# Side-chain choices in a minibinder against a Streptomyces GNAT family N-acetyltransferase

The starting design is a 63-residue minibinder that lays its first strand alongside a strand of its target, a Streptomyces GNAT family N-acetyltransferase, and rests its second helix across the neighboring strands and a loop. All structures and binding effects here are model predictions, so experiments might show something different.

Target sequence: MTVHQASEFLQLTRPEEVTPGLRQQIAGCWEVVANAGGAVLATEFPPLPVSAHDVGPVVDSLVHGLHPGRGRLLVATVGGSLAGWLIVRREPHPLGAHCGTVNHVQTHPRFRGRGIGTALMHRVHDIARDEMGLERLSLSTRGGVGLEEFYRKVGWEEVGRWPGALRIAPGDDRDAILMSLALRTV

Starting binder: SKIILNHSPVKLTDAGIEFAKENGLKLDFDQPFIFDSKEDAQAMWDLVKWMTFDGLIEVKKKN

A model of the two together, with the target as the first chain:
Amino acid sequence: MTVHQASEFLQLTRPEEVTPGLRQQIAGCWEVVANAGGAVLATEFPPLPVSAHDVGPVVDSLVHGLHPGRGRLLVATVGGSLAGWLIVRREPHPLGAHCGTVNHVQTHPRFRGRGIGTALMHRVHDIARDEMGLERLSLSTRGGVGLEEFYRKVGWEEVGRWPGALRIAPGDDRDAILMSLALRTV
Amino acid sequence: SKIILNHSPVKLTDAGIEFAKENGLKLDFDQPFIFDSKEDAQAMWDLVKWMTFDGLIEVKKKN
């Protein structure tokens, strides 16, 4: 007999909604994903290798920035365990305030193969469009591991590449790929 | 030593053409952008992101 626990999704829009336990699970997921060669943003992340000491302050900063209009945290859980997460943020410059950026799209390795990443992306597209009033999303991802194809399958389009922009380990430089999604058809 | 950015998926919109003219920019996305420094490449990378937001560039249609 096979038992499957359902995925549950939480949207957190204010710092006080993020419990110490959830904060710890995000930091733990990030450490595991980063050290396994997962998605990393160099501008918001210390150089590899990373530890819980390095990740904690970054998680604190992300949580502090939560606000219904400026930035939201989306979390997937399975049986109470963190299975994936992401952040969507409105661009801070007034000229870009109709646009947002998605960061830190992660699926915990224990829960890969369940469609959690795809479900997170579909949900953030709807939240960004219908709740935040955003018209376009941007993200940057690394090449060489199929992430650009994953984003294409959920509607994102490549805008540009910077060859070798991301040093994920000594001797392992990856392209940065700028992706864009129109939330409203023009 | 040289940094090469590839933005061949995109083109200027009419608004982008006017923006480039007003600011004295020559932006040919069909050619790679070549820089001697990471700082200059980063500036172009950020500019393309902002132009996407402002409707100054768009992804080319497939035919």

The binder's Asn6 pairs backbone to backbone with target Arg161, while binder Ile3, Leu5, Lys38, Ala41, Gln42 and Trp45 gather around target Trp162. Further along the helix, Lys49 forms a salt bridge with target Glu91, and Phe53 sits beside it. Every substitution below is in the binder, and each mutant is compared with its parent, the best design up to that point.

## The Trp162 strand of the target and the helix across it

In the I3E, Q42E mutant, the predicted interaction with the target is weakened. Binder Ile3 and Gln42 both lie against target Trp162 in the parent, and the mutant cannot be placed reliably. Two negative charges are plausibly poor company for a largely nonpolar indole ring, though their effects cannot be separated.

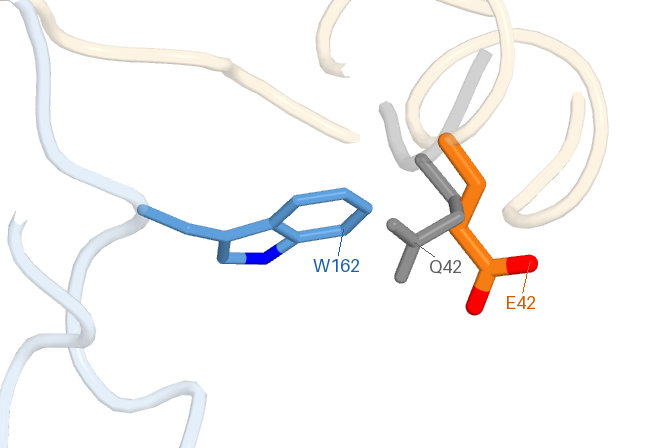
Q42E beside target Trp162, with the old side chain in gray, the new one in orange and the target in blue. The close-ups each come from a single predicted structure, whose polar contacts are dashed; the text counts only contacts that most of the models share.

According to the prediction, the D54N mutant binds worse than the parent. Binder Asp54 only grazes target Leu95 and His98, and the amide version has no dependable docked position. Such light contacts do not explain the loss.

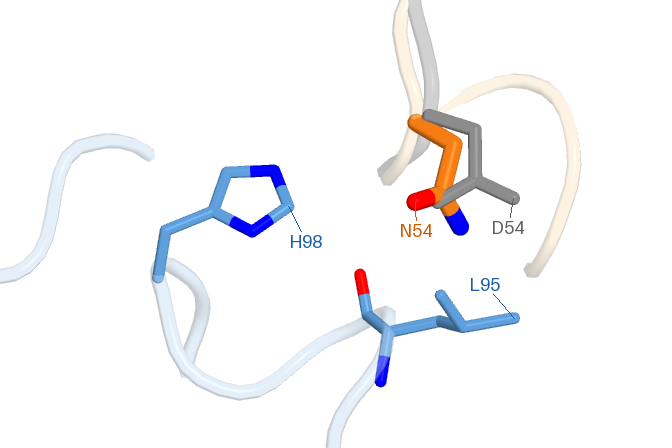
D54N, overlaid on the parent's pose, near target Leu95 and His98.

It would seem that P9V leaves predicted affinity lower. Binder Pro9 sits in a loop against target Glu158, and the mutant's placement is uncertain. Valine is also small and nonpolar, so the missing ingredient may be proline's restraint on the backbone.

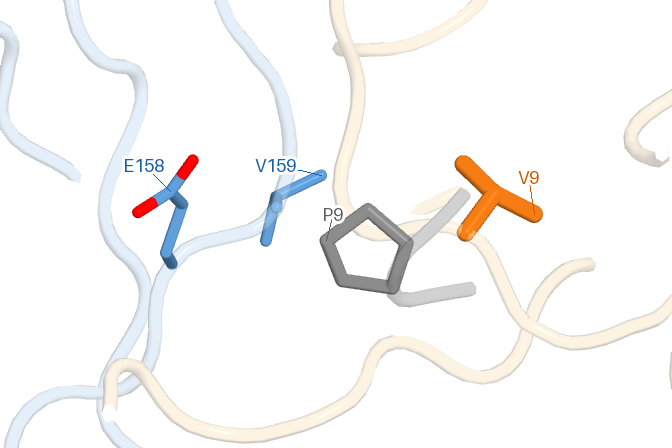
P9V, overlaid on the parent's pose, near target Glu158 and Val159.

Relative to the parent, I3L makes the modelled interaction weaker. No trustworthy pose shows what replaces the contact between binder Ile3 and target Trp162. Leucine is the same size but branches further from the backbone, which may suit the strand or the ring less well.

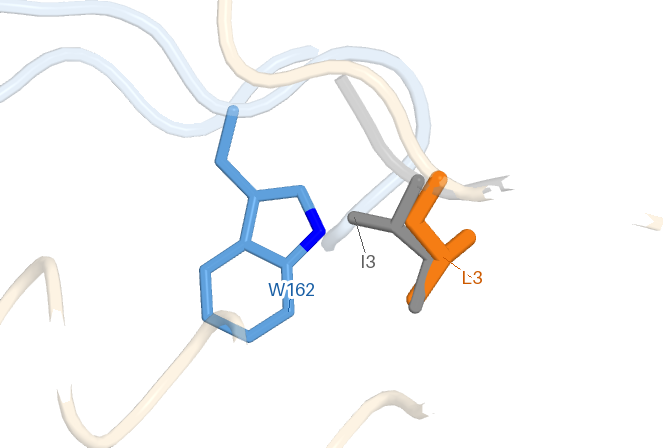
I3L, superimposed on the parent's pose, beside target Trp162.

Against the target, the L5V, V10I mutant is predicted to perform worse than the parent. Binder Leu5 touches target Trp162 and binder Val10 touches target Val159, but the mutant's contacts are unresolved. Valine might fall short of the ring, or isoleucine might crowd its neighbors.

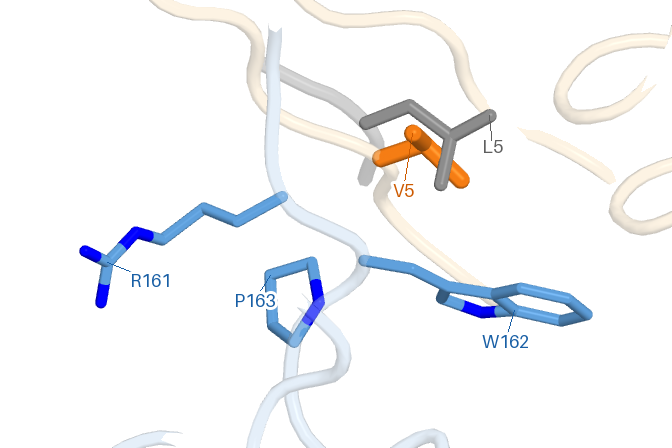
L5V with target Arg161, Trp162 and Pro163.

In the L5V, W45E mutant, the computed interaction is weakened, and no clear binding mode remains. Binder Trp45 covers target Gly160 to Trp162 and Ala176 to Leu178, spanning two strands. A short, charged glutamate is unlikely to replace that broad surface, although the shortening of binder Leu5 may share the blame.

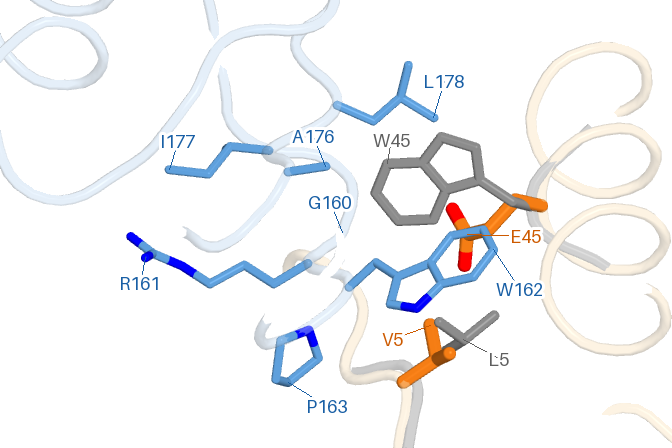
W45E and L5V, overlaid on the parent's pose, with target Gly160 to Pro163 and Ala176 to Leu178.

The prediction has the F53D mutant binding worse than the parent. Binder Phe53 nestles against target Glu91, Cys99, Arg136 and Ser138, with a backbone hydrogen bond to His98. The mutant's geometry is uncertain, but aspartate presumably gives up the ring's packing and brings a like charge close to Glu91.

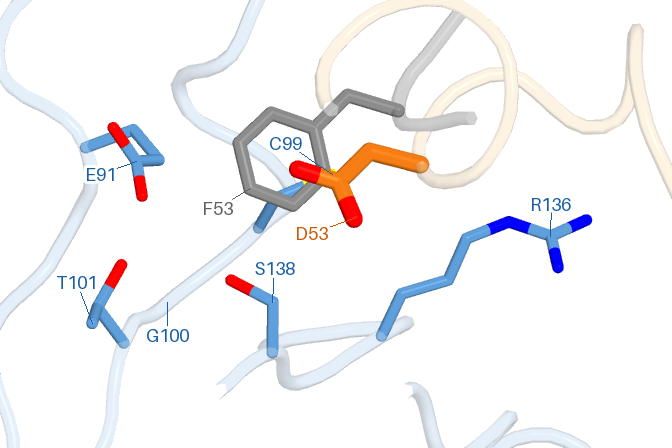
F53D among target Glu91, Cys99, Arg136 and Ser138.

L5K appears to leave expected affinity lower, with no reliable fit to the target. It swaps the branched hydrocarbon resting on target Trp162 for a flexible chain with a charged tip, which is probably costly to shield from water. The starting design remains the parent.

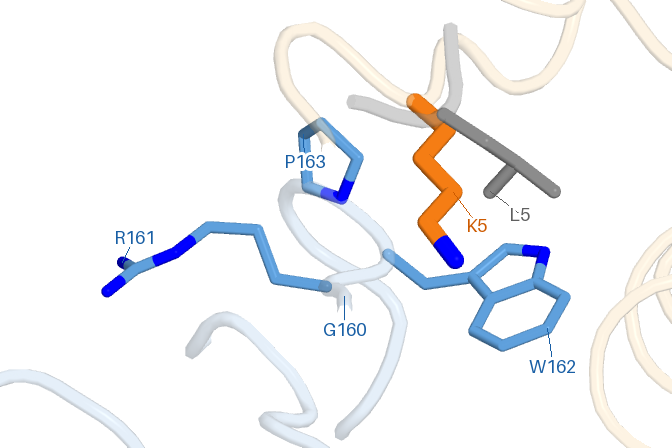
L5K alongside target Gly160 to Pro163.

Relative to the parent, I3Q with T52V makes the predicted interaction stronger. Binder Gln3 hydrogen-bonds to target Trp162, where isoleucine simply packed. Binder Val52 keeps threonine's contact with target Arg136 and adds Val159, a sensible partner once a hydroxyl becomes a methyl. Binder Lys49 also gains a hydrogen bond to target Thr101. Neither substitution can be credited alone, and both carry forward.

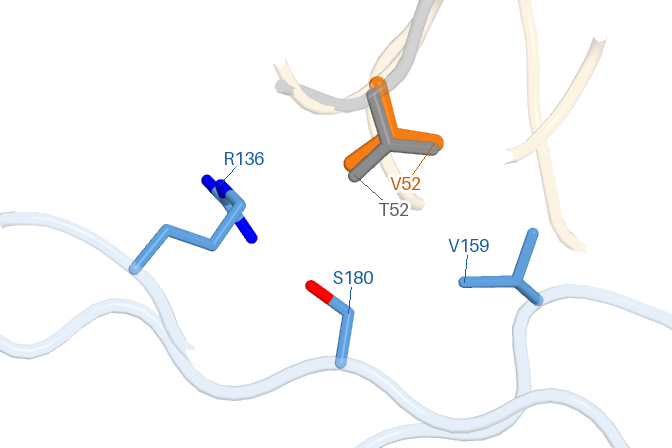
T52V with target Arg136, Val159 and Ser180.

The K49R mutant is predicted to perform on par with this new parent. Arginine keeps the salt bridge to target Glu91 and the hydrogen bond to Thr101, turns the Ser138 contact into a hydrogen bond, and reaches Leu178. Either positive side chain seems to do the job, so the binder keeps Lys49.

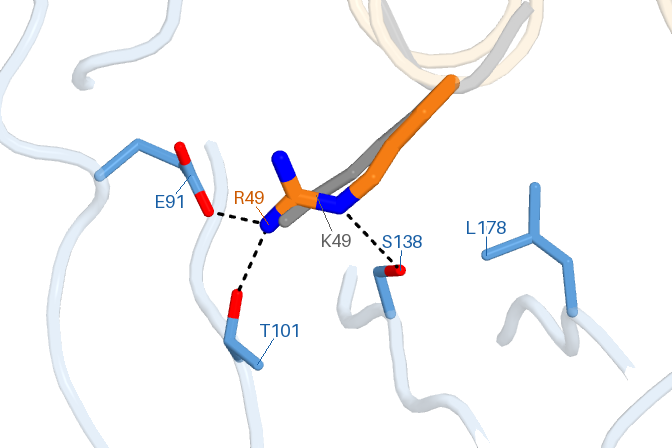
K49R with target Glu91, Thr101, Ser138 and Leu178.

## The binder's strands and the loop after the first

In the H7F mutant, the modelled interaction is strengthened. Binder His7, in the loop, hydrogen-bonds to the backbone of target Val159 and leans on Gly160. Phenylalanine gives up that bond and packs against both residues. Glycine has no side chain, so it likely offers a flat patch that suits a nonpolar ring. Phe7 joins the parent.

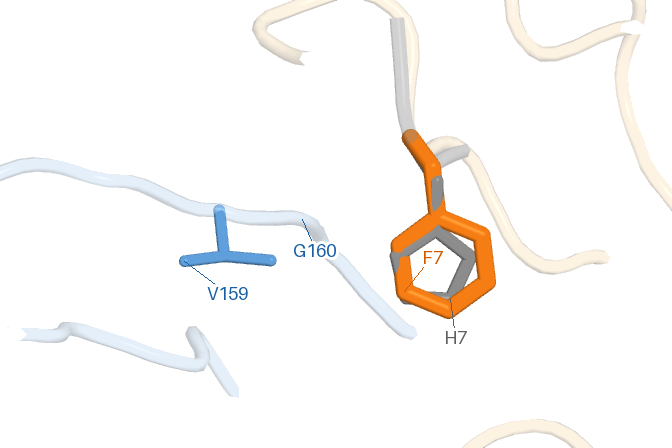
H7F beside target Val159 and Gly160.

According to the prediction, the I4Y mutant binds better than the parent. In the binder's first strand, both isoleucine and tyrosine only skim target Arg161, Trp162 and Pro163, so the contacts leave the gain unexplained. An effect on the binder's own fold is possible. Tyr4 is kept.

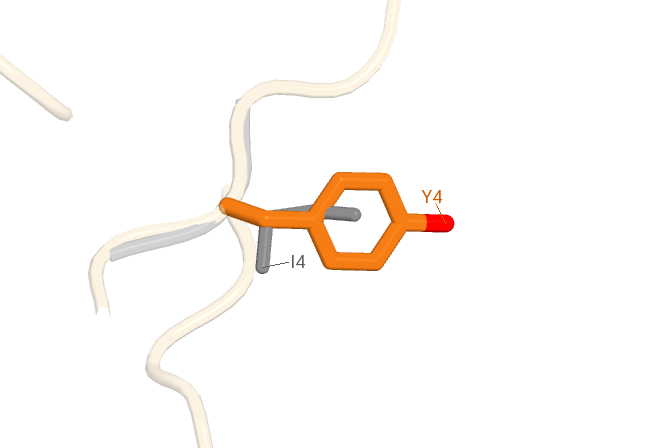
I4Y, with no target residue close enough to be drawn.

It would seem that L5G with D54H leaves computed affinity far lower, and the mutant has no convincing pose. Glycine removes the side chain that binder Leu5 puts against target Trp162 and tends to loosen a strand. That looks the likelier cause, since binder Asp54 only brushes target His98, but the bulkier histidine could contribute.

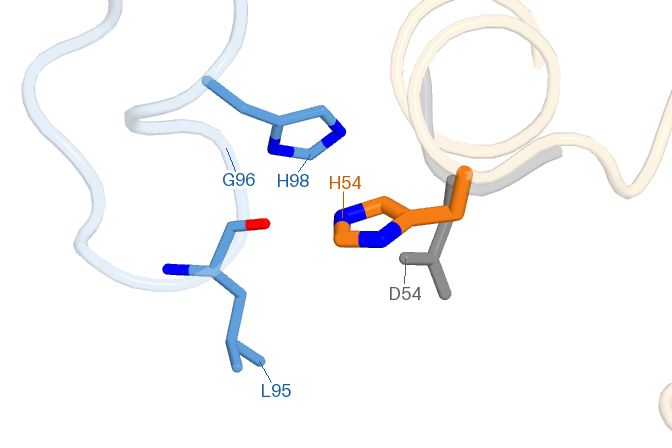
D54H near target Leu95, Gly96 and His98.

Relative to the parent, V59I makes the predicted interaction neither stronger nor weaker. Val59, in the binder's fourth strand, rests on target Glu157, and isoleucine extends this to Val159. The added contact apparently counts for little, and valine stays.

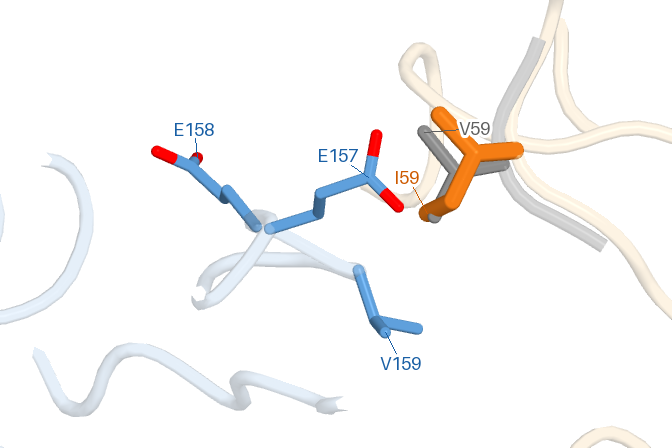
V59I with target Glu157, Glu158 and Val159.

The N6D, V59L mutant is expected to perform worse than the parent. Binder Asp6 retains the backbone hydrogen bond with target Arg161, and binder Leu59 still touches target Glu157, so the contacts offer no explanation. Aspartate is a poor strand former and leucine favors strands less than valine does, which might matter. Neither is kept.

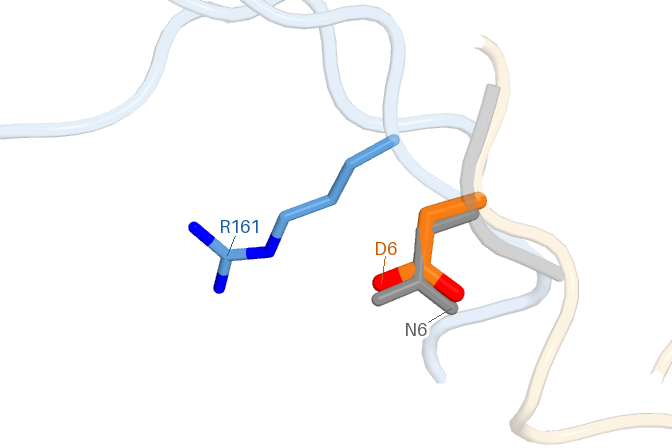
N6D beside target Arg161.

## Along the binder's second helix

In the Q42A mutant, the predicted interaction is preserved. Alanine still touches target Trp162 as glutamine did, which suggests that the amide contributes little. The parent keeps Gln42.

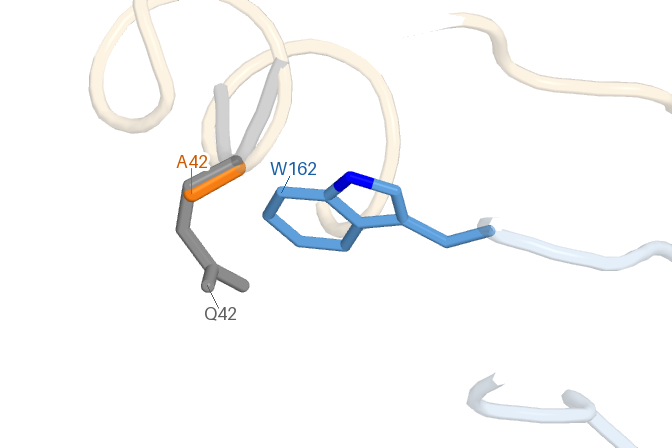
Q42A beside target Trp162.

According to the prediction, the W50M, D54N mutant binds better than the parent. Binder Trp50 hardly reaches target Leu95, whereas the flexible methionine settles against Glu91, His93, Leu95 and Gly96 in the target loop. Binder Asn54 hydrogen-bonds to target His98 and the Leu95 backbone, where aspartate only brushed His98. Meanwhile binder Lys49 loses its hydrogen bond to target Thr101 and packs against Ser138.

D54N alone lowers predicted binding in the starting design. Methionine may let the helix meet the loop closely enough for the amide to be useful, but the parent also differs elsewhere, so this remains an inference. Both substitutions carry forward.

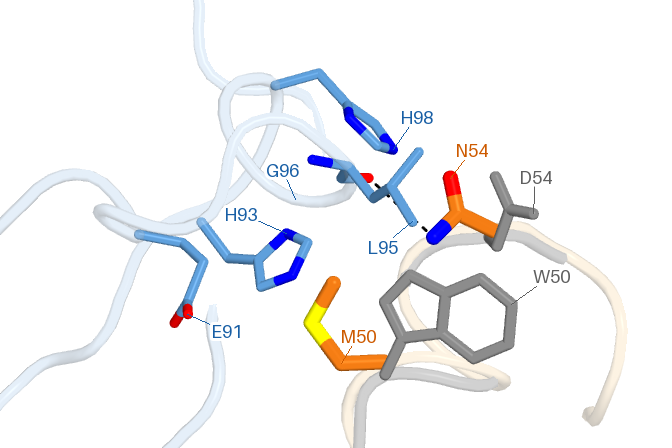
W50M and D54N with target Glu91, His93, Leu95, Gly96 and His98.

## The whole interface

The best design overall carries I3Q, I4Y, H7F, W50M, T52V and D54N. It is predicted to bind far better than the starting design, and its interface is modelled with confidence.

Final binder: SKQYLNFSPVKLTDAGIEFAKENGLKLDFDQPFIFDSKEDAQAMWDLVKMMVFNGLIEVKKKN

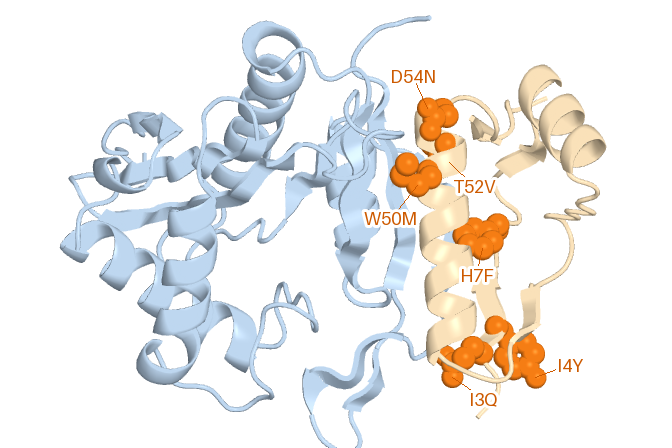
The final complex, with the target in pale blue, the binder in pale orange and the side chains that differ from the start as orange spheres.

The predictions favor a binder that pairs its backbone with target Arg161 and covers the strand from Val159 to Trp162 with mostly nonpolar side chains. On the binder, that means leucine at 5, phenylalanine at 7, proline at 9, valine at 10 and a broad tryptophan at 45. Binder Gln3 and Val52 are favored as a pair, and Tyr4 helps despite minimal contact.

Toward the target loop around Glu91 and His98, the predictions favor lysine or arginine at binder position 49, phenylalanine at 53, and a flexible Met50 together with a hydrogen-bonding Asn54. There is some latitude at binder position 42, which accepts alanine, and at 59, which accepts isoleucine.

They disfavor a charge at binder position 5, aspartate at 53, valine at 9 and leucine at 3, and they give no support to Asn54 on its own. On evidence from double mutants only, they also argue against shrinking Leu5 or placing acidic side chains at 3, 6, 42 and 45.